Minibinder variants against a Streptomyces peptidoglycan-binding protein

The target is a peptidoglycan-binding protein from Streptomyces, and the chain shown may be a single domain of it.

Target sequence: MAYSAASDRSACVNQVGTRVYRPSSDVQTLKIPNVLLRQGNTGACVRYAQVLLSSHLGAPGPGFVDGIFGPTTRTYVQRFQRNAGLSVDGVVGPNTWYWLMTIN

The starting design is an 82-residue minibinder: MELVSMTKNERIFRISKDFYIVLVKRKNGSIPTLIAEKVDGELEQLEFDPNDPRKRKAIELSKLAKKIFDNPELLKKVEKLL

Predicted structure:
Amino acid sequence: MAYSAASDRSACVNQVGTRVYRPSSDVQTLKIPNVLLRQGNTGACVRYAQVLLSSHLGAPGPGFVDGIFGPTTRTYVQRFQRNAGLSVDGVVGPNTWYWLMTIN
Amino acid sequence: MELVSMTKNERIFRISKDFYIVLVKRKNGSIPTLIAEKVDGELEQLEFDPNDPRKRKAIELSKLAKKIFDNPELLKKVEKLL
Repeated sequence: MAYSAASDRSACVNQVGTRVYRPSSDVQTLKIPNVLLRQGNTGACVRYAQVLLSSHLGAPGPGFVDGIFGPTTRTYVQRFQRNAGLSVDGVVGPNTWYWLMTIN
Repeated sequence: MELVSMTKNERIFRISKDFYIVLVKRKNGSIPTLIAEKVDGELEQLEFDPNDPRKRKAIELSKLAKKIFDNPELLKKVEKLL
């Protein structure tokens, strides 16, 4: 298929690498993409974040997973951050990456 | 399946040689689940297509483990089930 979560993850981390991160001492460290994403960014890591956001929130419509971090993606990051009890800044940083990569 | 770690807010089950399910209890009471593979001593999140049998099995096991997160007797029973 043209894209899948596993393919998008690989494309992202091959470009930016990973870093080891943990949000607190009570949880496992995890390799997360070594990148910050914000409105205006494009590429494989944006597409991967959009796939993860779709898993958590449902996609807003066809074409959401396009690798372009626009206003809709920022709104969805903020919604996810609010639901997850994170800082609601619309930026996919290490904390947001960590919890995006879980399922619920 | 084997319970390989139990801390205050985390339960880690090993499903097969390199395949793990990690349950993390958050302050808001939710228990998100990480499906992971161990690579070079570190856990890496695994992504599956939504219909992959491995993902569906992991979700099913996650639901069971969430119900028993704070029950050591039941956690041992899950270890003995496949």

The site on the target takes in helical residues such as Ala6, Arg9, Tyr48, Ala84 and Trp99, a loop-and-strand stretch from Ser24 to Lys31, and the tail from Thr102 to Asn104. The binder faces it mainly with β-strands and their connecting loops. All structures and binding outcomes here are computed predictions, not measurements. Each variant is made from and compared with the template, the best design up to that point, and substitutions always refer to the binder.

1. With T33Q, the modelled interaction gets weaker. In the template, the binder's loop residue Thr33 rests against the target's Ile103, and their backbones hydrogen-bond. The variant cannot be placed reliably on the target, so its contacts offer no explanation. Glutamine could make the same backbone bond, which suggests that threonine may also help shape the loop.

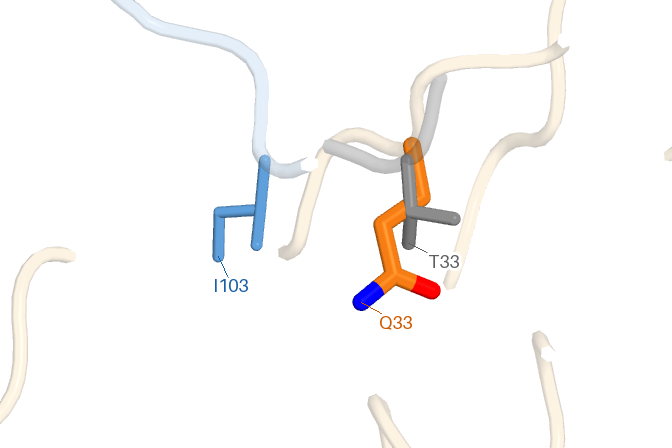
T33Q beside the target's Ile103, with the old side chain in gray, the new one in orange and target residues in blue. These views use one predicted model apiece and draw its polar contacts as dashes; the description keeps to bonds found in a majority of the models.

2. The variant with L34P and E47F is predicted to bind more weakly. The binder's strand residue Leu34 touches the target's Leu30, while its loop residue Glu47 lies against the target's Ala5, Ala6, Arg9 and Tyr48, hydrogen-bonding to that tyrosine. No dependable pose emerges for the variant. Proline may disturb the strand, and phenylalanine cannot keep the hydrogen bond, so either could be responsible.

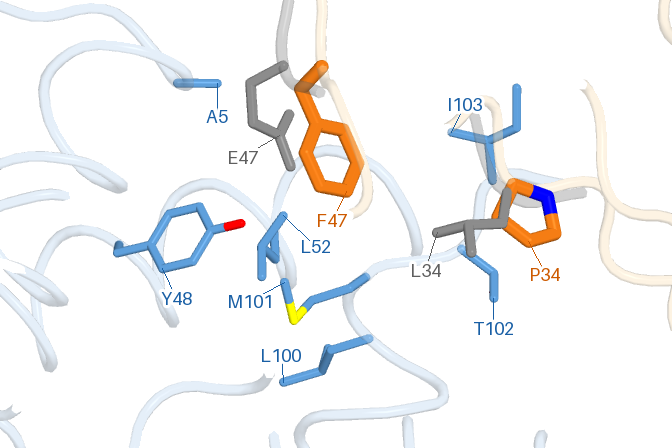
E47F and L34P, with the variant laid onto the template's pose, near the target's Ala5, Tyr48, Met101 and Ile103.

3. Predicted affinity decreases with N28A and E44M. The binder's Asn28, in a loop, only grazes the target's Asn83, but its strand residue Glu44 forms a salt bridge with the target's Lys31. The variant's placement is uncertain. Methionine has no charge to offer the lysine, a plausible cost, although the alanine may contribute too.

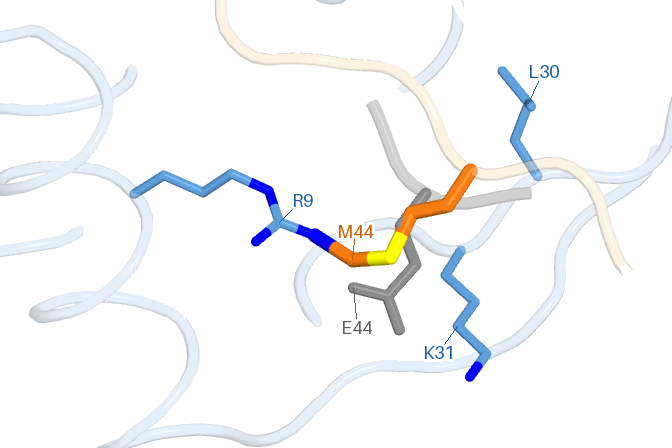
E44M with the target's Arg9, Leu30 and Lys31.

4. T33V and E47R together reduce predicted binding. Valine keeps the shape of the binder's Thr33 beside the target's Ile103 but lacks its hydroxyl. Arginine replaces an acid with a positive charge next to the target's Arg9, where repulsion would be expected. With no trustworthy pose and both positions changed, neither explanation is established, and the starting design remains the template.

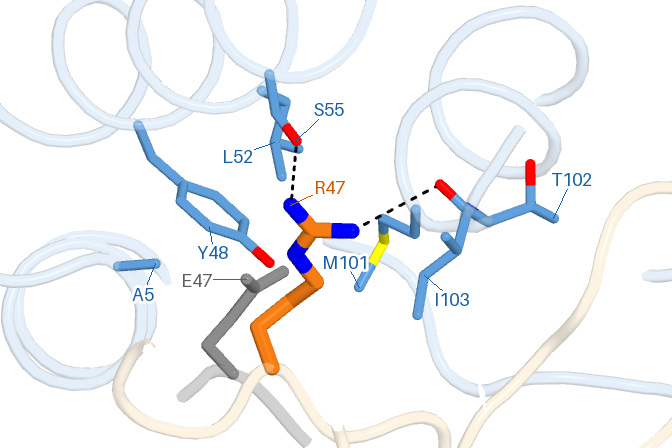
E47R with the target's Ala5, Tyr48, Leu52 and Met101.

5. With P32A, predicted affinity increases. The binder's new Ala32 sits against the target's Trp99 and Thr102, just as the proline does, so the contact changes lie elsewhere. The binder's Asn28 reaches the target's Gly85, and its Glu47 gains a salt bridge to the target's Arg9 while leaving Ala5. The binder's Arg26 loses its hydrogen bond to the target's Ala84 backbone, and its Leu34 leaves the target's Leu30. A smaller, less constrained residue may let this loop settle more comfortably. P32A is carried forward.

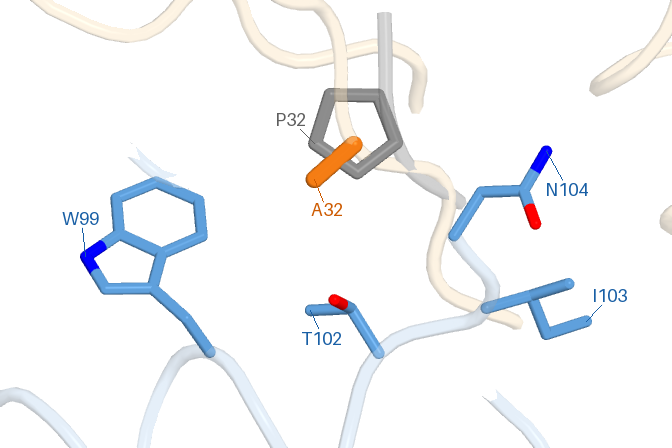
P32A with the target's Trp99, Thr102, Ile103 and Asn104.

6. R26F and S62H make the modelled interaction much weaker. The binder's loop residue Arg26 lies along the target's Ala84 and Trp99 and hydrogen-bonds to the Asn104 backbone. Ser62, on the binder's helix, just brushes the target's Ile103 and Asn104. The variant finds no well-defined position. Phenylalanine lacks arginine's polar tip and histidine could crowd the target's tail, but these possibilities cannot be separated.

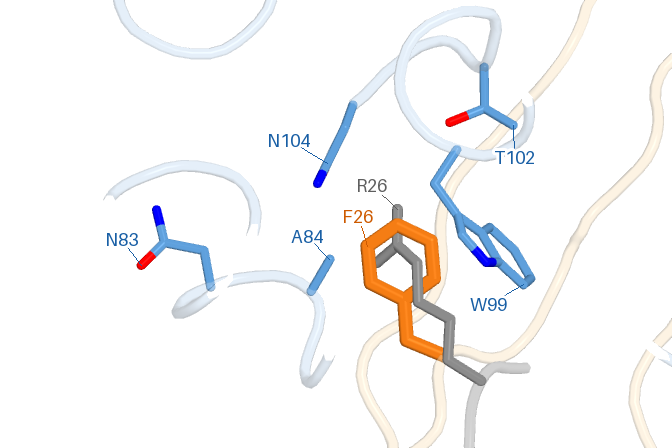
R26F with the target's Ala84, Trp99 and Asn104.

7. The variant with L34I and F48Y is predicted to bind more tightly. The binder's Leu34 touches the target's Thr102, and isoleucine keeps that contact while adding Gln28 and Leu30. Its branched side chain is well suited to a strand and may fit this surface better. The binder's Tyr48, in a loop, leans on the target's Ile103 as phenylalanine does. The binder's Arg26 also gains a hydrogen bond to the target's Asn104 and its Pro50 meets the target's Ala2, while its Gln45 lets go of the target's Met101. Both substitutions enter the template and share the credit.

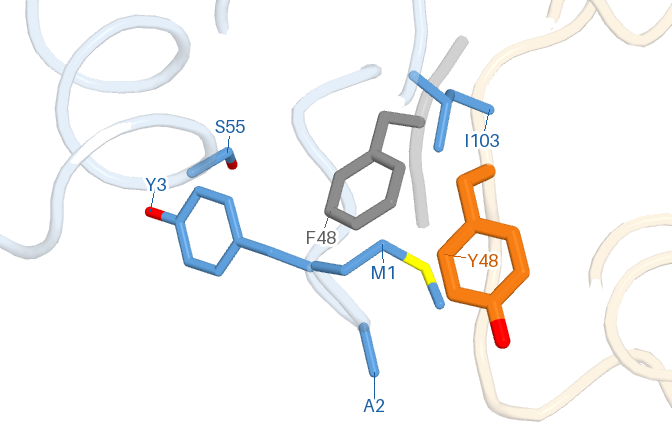
F48Y with the target's Ala2, Tyr3, Ser55 and Ile103.

8. With N28S and E44K, predicted affinity decreases sharply. The binder's Ser28 keeps asparagine's hydrogen bond to the target's Asn83 backbone and touches Ala84 instead of Gly85. Its Lys44 forfeits the salt bridge to the target's Lys31 and makes no lasting contact. Contacts with the target's Gln28 and Ala2 also lapse. The charge reversal looks the likelier cause, though it is not tested alone.

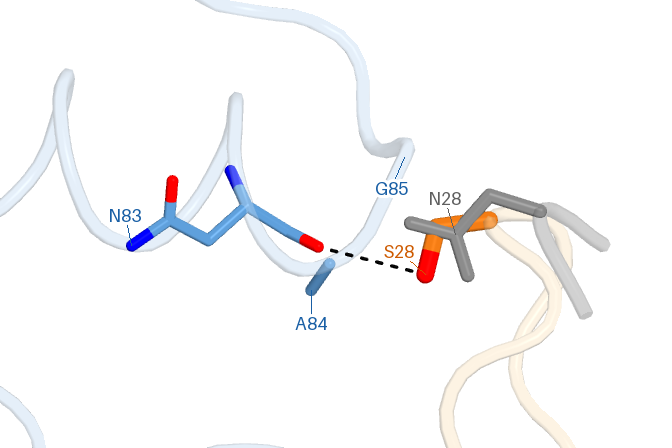
N28S with the target's Asn83, Ala84 and Gly85.

9. Predicted binding is greatly reduced by K25E and R26L. The binder's strand residue Lys25 is only marginally in touch with the target's Trp99, whereas its Arg26 covers Ala84 and Trp99 and hydrogen-bonds to Asn104. The variant has no reliable pose. Leucine lacks arginine's reach and polar end, but the neighbouring charge reversal could matter as well.

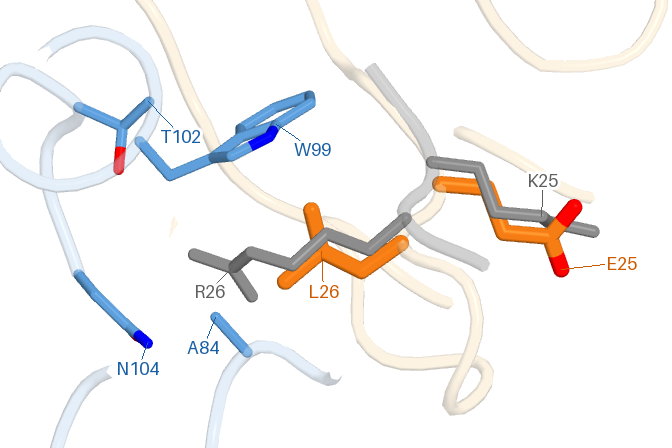
R26L and K25E with the target's Ala84, Trp99, Thr102 and Asn104.

10. With V24G, the modelled interaction gets far weaker. The binder's strand residue Val24 nestles against the target's Val27 and Trp99, while glycine only skims the tryptophan. The binder's Ile34 also leaves the target's Gln28, and hydrogen bonds rearrange around the target's Gln28 and Asn104. This single substitution suggests that the hydrophobic patch needs a side chain to cover it, and glycine may loosen the strand too.

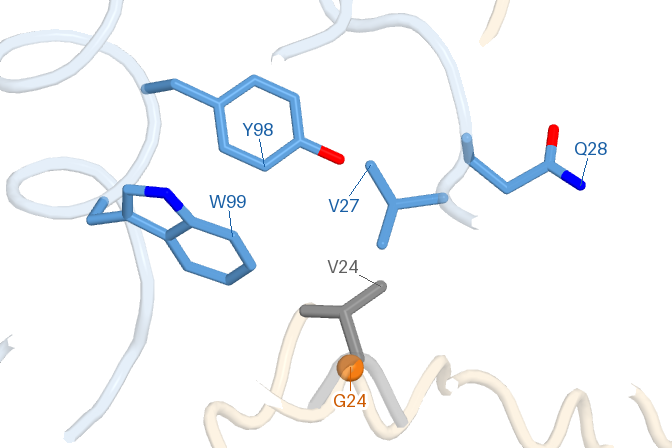
V24G with the target's Val27, Gln28, Tyr98 and Trp99.

11. The variant with T33W and I35L is predicted to bind much more weakly. The binder's Trp33 retains both the backbone hydrogen bond and the contact with the target's Ile103. On the adjoining binder strand, Leu35 loses isoleucine's hold on that same residue. Contacts with the target's Asn104, Gln28 and Ala2 also go. Side-chain shape at 35 may be important, although the bulky tryptophan could also be disturbing the fit.

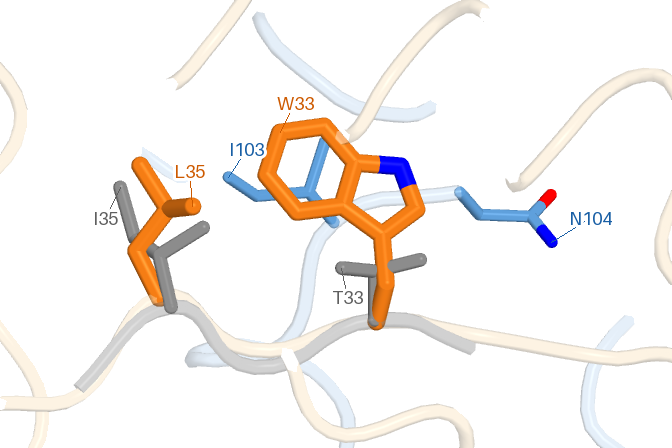
T33W and I35L with the target's Ile103 and Asn104.

12. E47D and Y48R lower predicted affinity. The binder's Glu47 forms a salt bridge with the target's Arg9 and a hydrogen bond with the target's Tyr48. Aspartate makes neither and touches only Ala5, presumably because it is too short. The binder's Arg48 gives up the ring's contact with the target's Ile103 and scarcely reaches Ala6. New contacts with the target's Tyr98 and Lys31 do not appear to compensate, and either substitution could account for the decline.

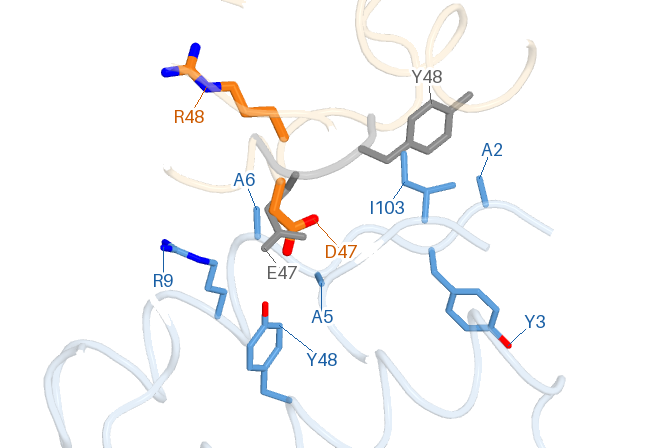
E47D and Y48R with the target's Ala5, Ala6, Arg9, Tyr48 and Ile103.

13. With Q45G and Y48F, predicted binding is reduced. The binder's strand residue Gln45 rests on the target's Leu30, whereas glycine only brushes Thr29 and Leu30. The binder's restored Phe48 still meets the target's Ile103. The pose shifts, losing contacts at the target's Asp26 and Asn104 and rearranging those at Gln28. A more flexible strand is a plausible cause, but the missing tyrosine hydroxyl cannot be ruled out.

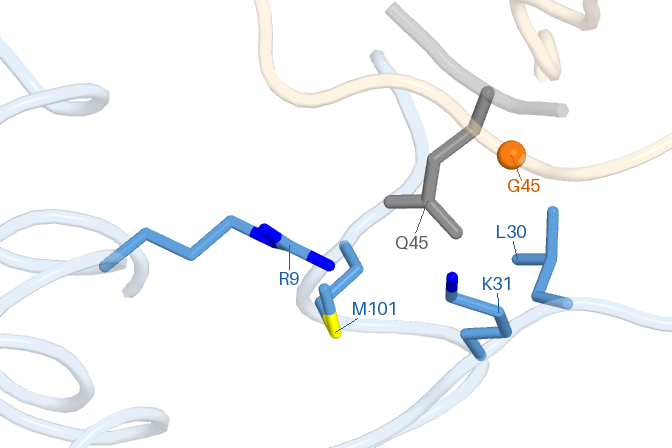
Q45G with the target's Arg9, Leu30, Lys31 and Met101.

14. A32V brings a large decrease in predicted affinity. Valine touches the target's Trp99 and Thr102, as the binder's Ala32 does. However, the binder's Asn9, Arg26 and Asn28 lose contacts with the target's Asp26, Asn104 and Gly85, respectively. Since alanine outperforms both proline and valine, the likely reading is that this spot has little room and extra bulk displaces the neighbouring loops.

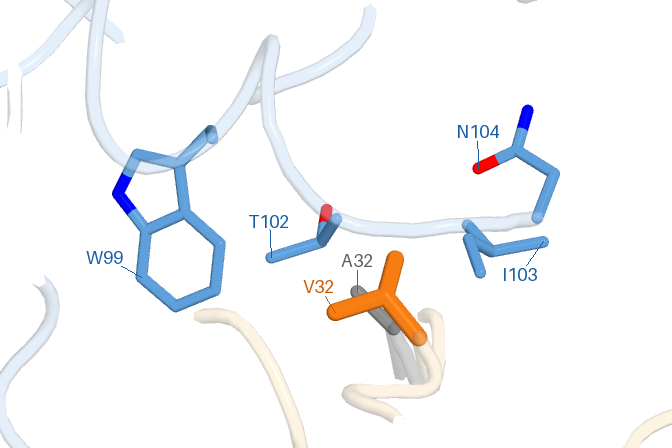
A32V with the target's Trp99, Thr102, Ile103 and Asn104.

15. Combining R26Y with A32V makes the modelled interaction much weaker. The binder's Tyr26 keeps arginine's contacts with the target's Ala84 and Trp99, adds Leu86, and hydrogen-bonds to the Ala84 backbone instead of Asn104. Its Val32 still meets the target's Trp99 and Thr102, and the Gly85 contact is lost again. Because A32V alone causes a large predicted loss, this shows only that tyrosine does not rescue it.

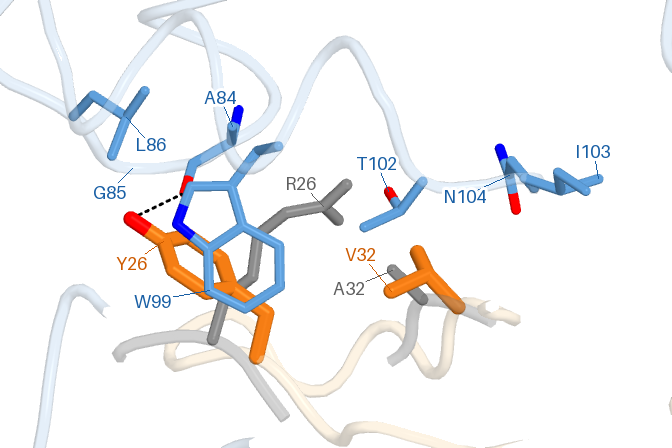
R26Y and A32V with the target's Ala84, Leu86, Trp99 and Thr102.

16. With I35W, the design is predicted to bind far more weakly. Tryptophan touches the target's Ile103, as the binder's Ile35 does, but the binder's helical Ile59 loses its own contact with that residue. The Ala2 contact on the target also goes, and those at Gln28 rearrange. The large ring probably disrupts the group of binder side chains that surrounds the target's Ile103.

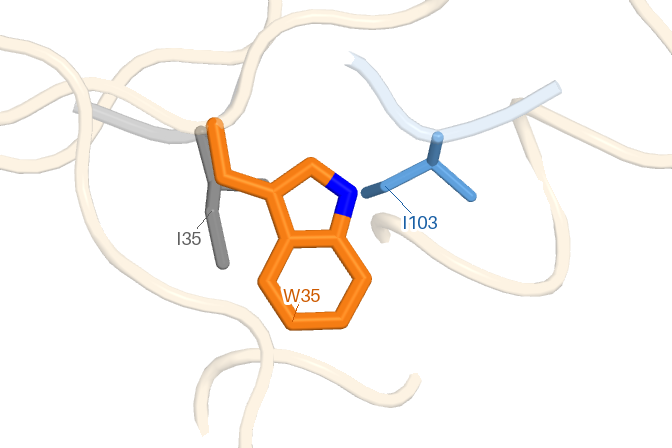
I35W with the target's Ile103.

17. Predicted affinity decreases with E44N and P50L. The binder's Asn44 cannot replace the salt bridge to the target's Lys31, and its Leu50, in a loop, loses proline's contact with the target's Ala2. Neither new residue engages the target consistently. Every replacement of the binder's Glu44 accompanies weaker predicted binding, which points to the charge pair, although each comes with a second substitution.

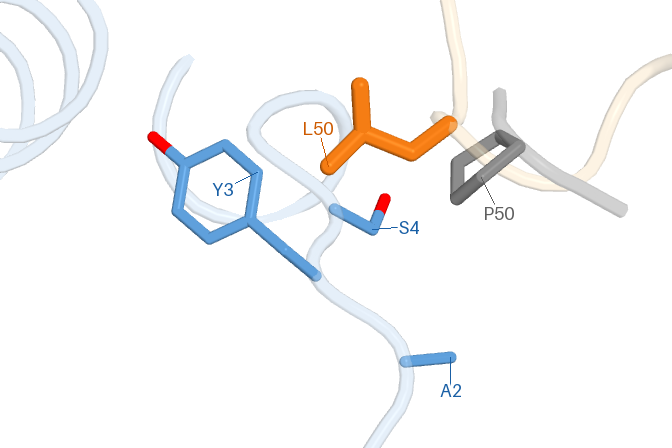
P50L with the target's Ala2, Tyr3 and Ser4.

18. With V22L and V24P, predicted binding is improved. The binder's Val22 hardly reaches the target's Gln28, while the longer leucine lies against it. On the same binder strand, Pro24 keeps valine's contact with the target's Trp99 and exchanges Val27 for Tyr98. Proline's ring often sits well against aromatic side chains, and it provides cover that glycine cannot. The binder's Thr7 and Asn9 gain contacts with the target's Asp26. Its Gln45 trades the target's Leu30 for a backbone hydrogen bond to Arg9, and its Ile34 and Pro50 leave the target's Gln28 and Ala2. Both substitutions join the template, with their separate effects unknown.

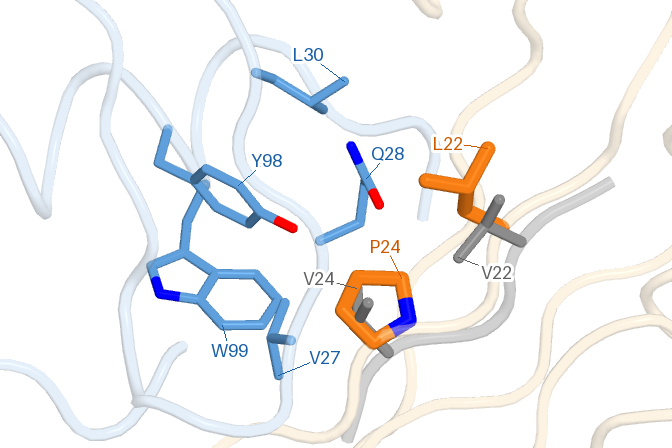
V24P and V22L with the target's Val27, Gln28, Tyr98 and Trp99.

19. E10R makes the modelled interaction weaker. The binder's strand residue Glu10 lies against the target's Val27 and Gln28 and hydrogen-bonds to the Gln28 backbone. Arginine keeps only the Val27 contact. The binder's Pro24 moves from the target's Tyr98 to Val27, and its Thr7 makes a different hydrogen bond to the target's Asp26. A hydrogen-bond acceptor seems to suit this backbone better than arginine, which donates hydrogen bonds.

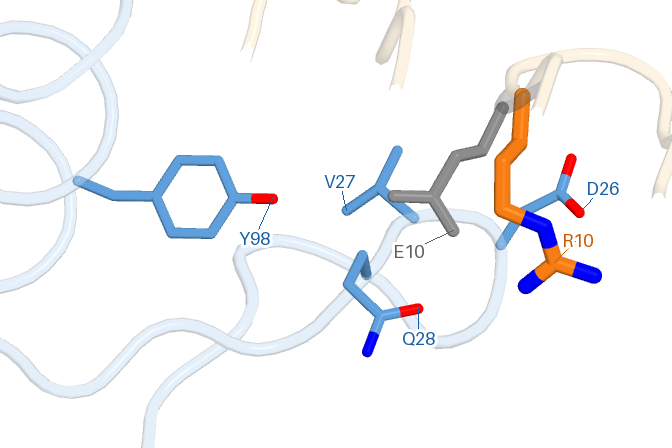
E10R with the target's Asp26, Val27, Gln28 and Tyr98.

The best design overall is variant 18, which carries V22L, V24P, P32A, L34I and F48Y. It is predicted to bind far more tightly than the starting design, and its modelled interface is a confident one.

Final sequence: MELVSMTKNERIFRISKDFYILLPKRKNGSIATIIAEKVDGELEQLEYDPNDPRKRKAIELSKLAKKIFDNPELLKKVEKLL

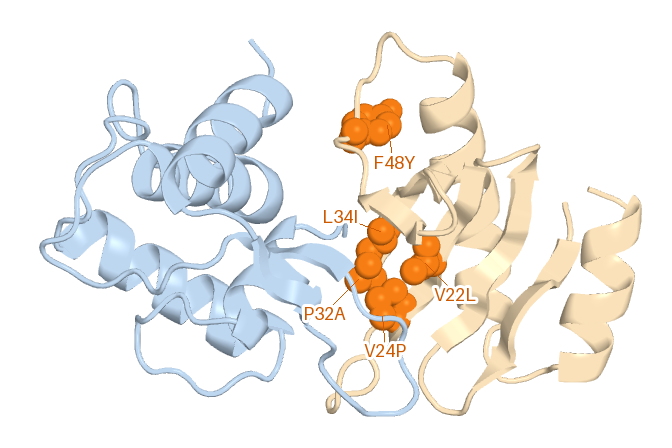
The whole final complex, with the target in pale blue, the binder in pale orange and side chains that differ from the start as orange spheres.

Against this target, the predictions favor compact hydrophobic side chains over Tyr98, Trp99 and Thr102. The binder supplies them with Pro24, Ala32 and Ile34, while its Leu22 covers the target's Gln28. The target's Ile103 is best met by a backbone hydrogen bond from the binder's Thr33 and by its Ile35, Ile59 and an aromatic ring at 48. Single substitutions argue against glycine at binder position 24, valine at 32, glutamine at 33 and tryptophan at 35.

Around this core, the predictions favor glutamates on the binder: Glu10 for the target's Gln28 backbone, Glu44 for its Lys31, and Glu47 for its Arg9 and Tyr48. Positive charge at these positions is best avoided. The binder's Arg26, lying over the target's Ala84 and Trp99, and its Gln45, by the target's Arg9 and Met101, also look worth keeping. Support for positions 26, 44, 45 and 47 is less direct, because each is changed only in combination with another.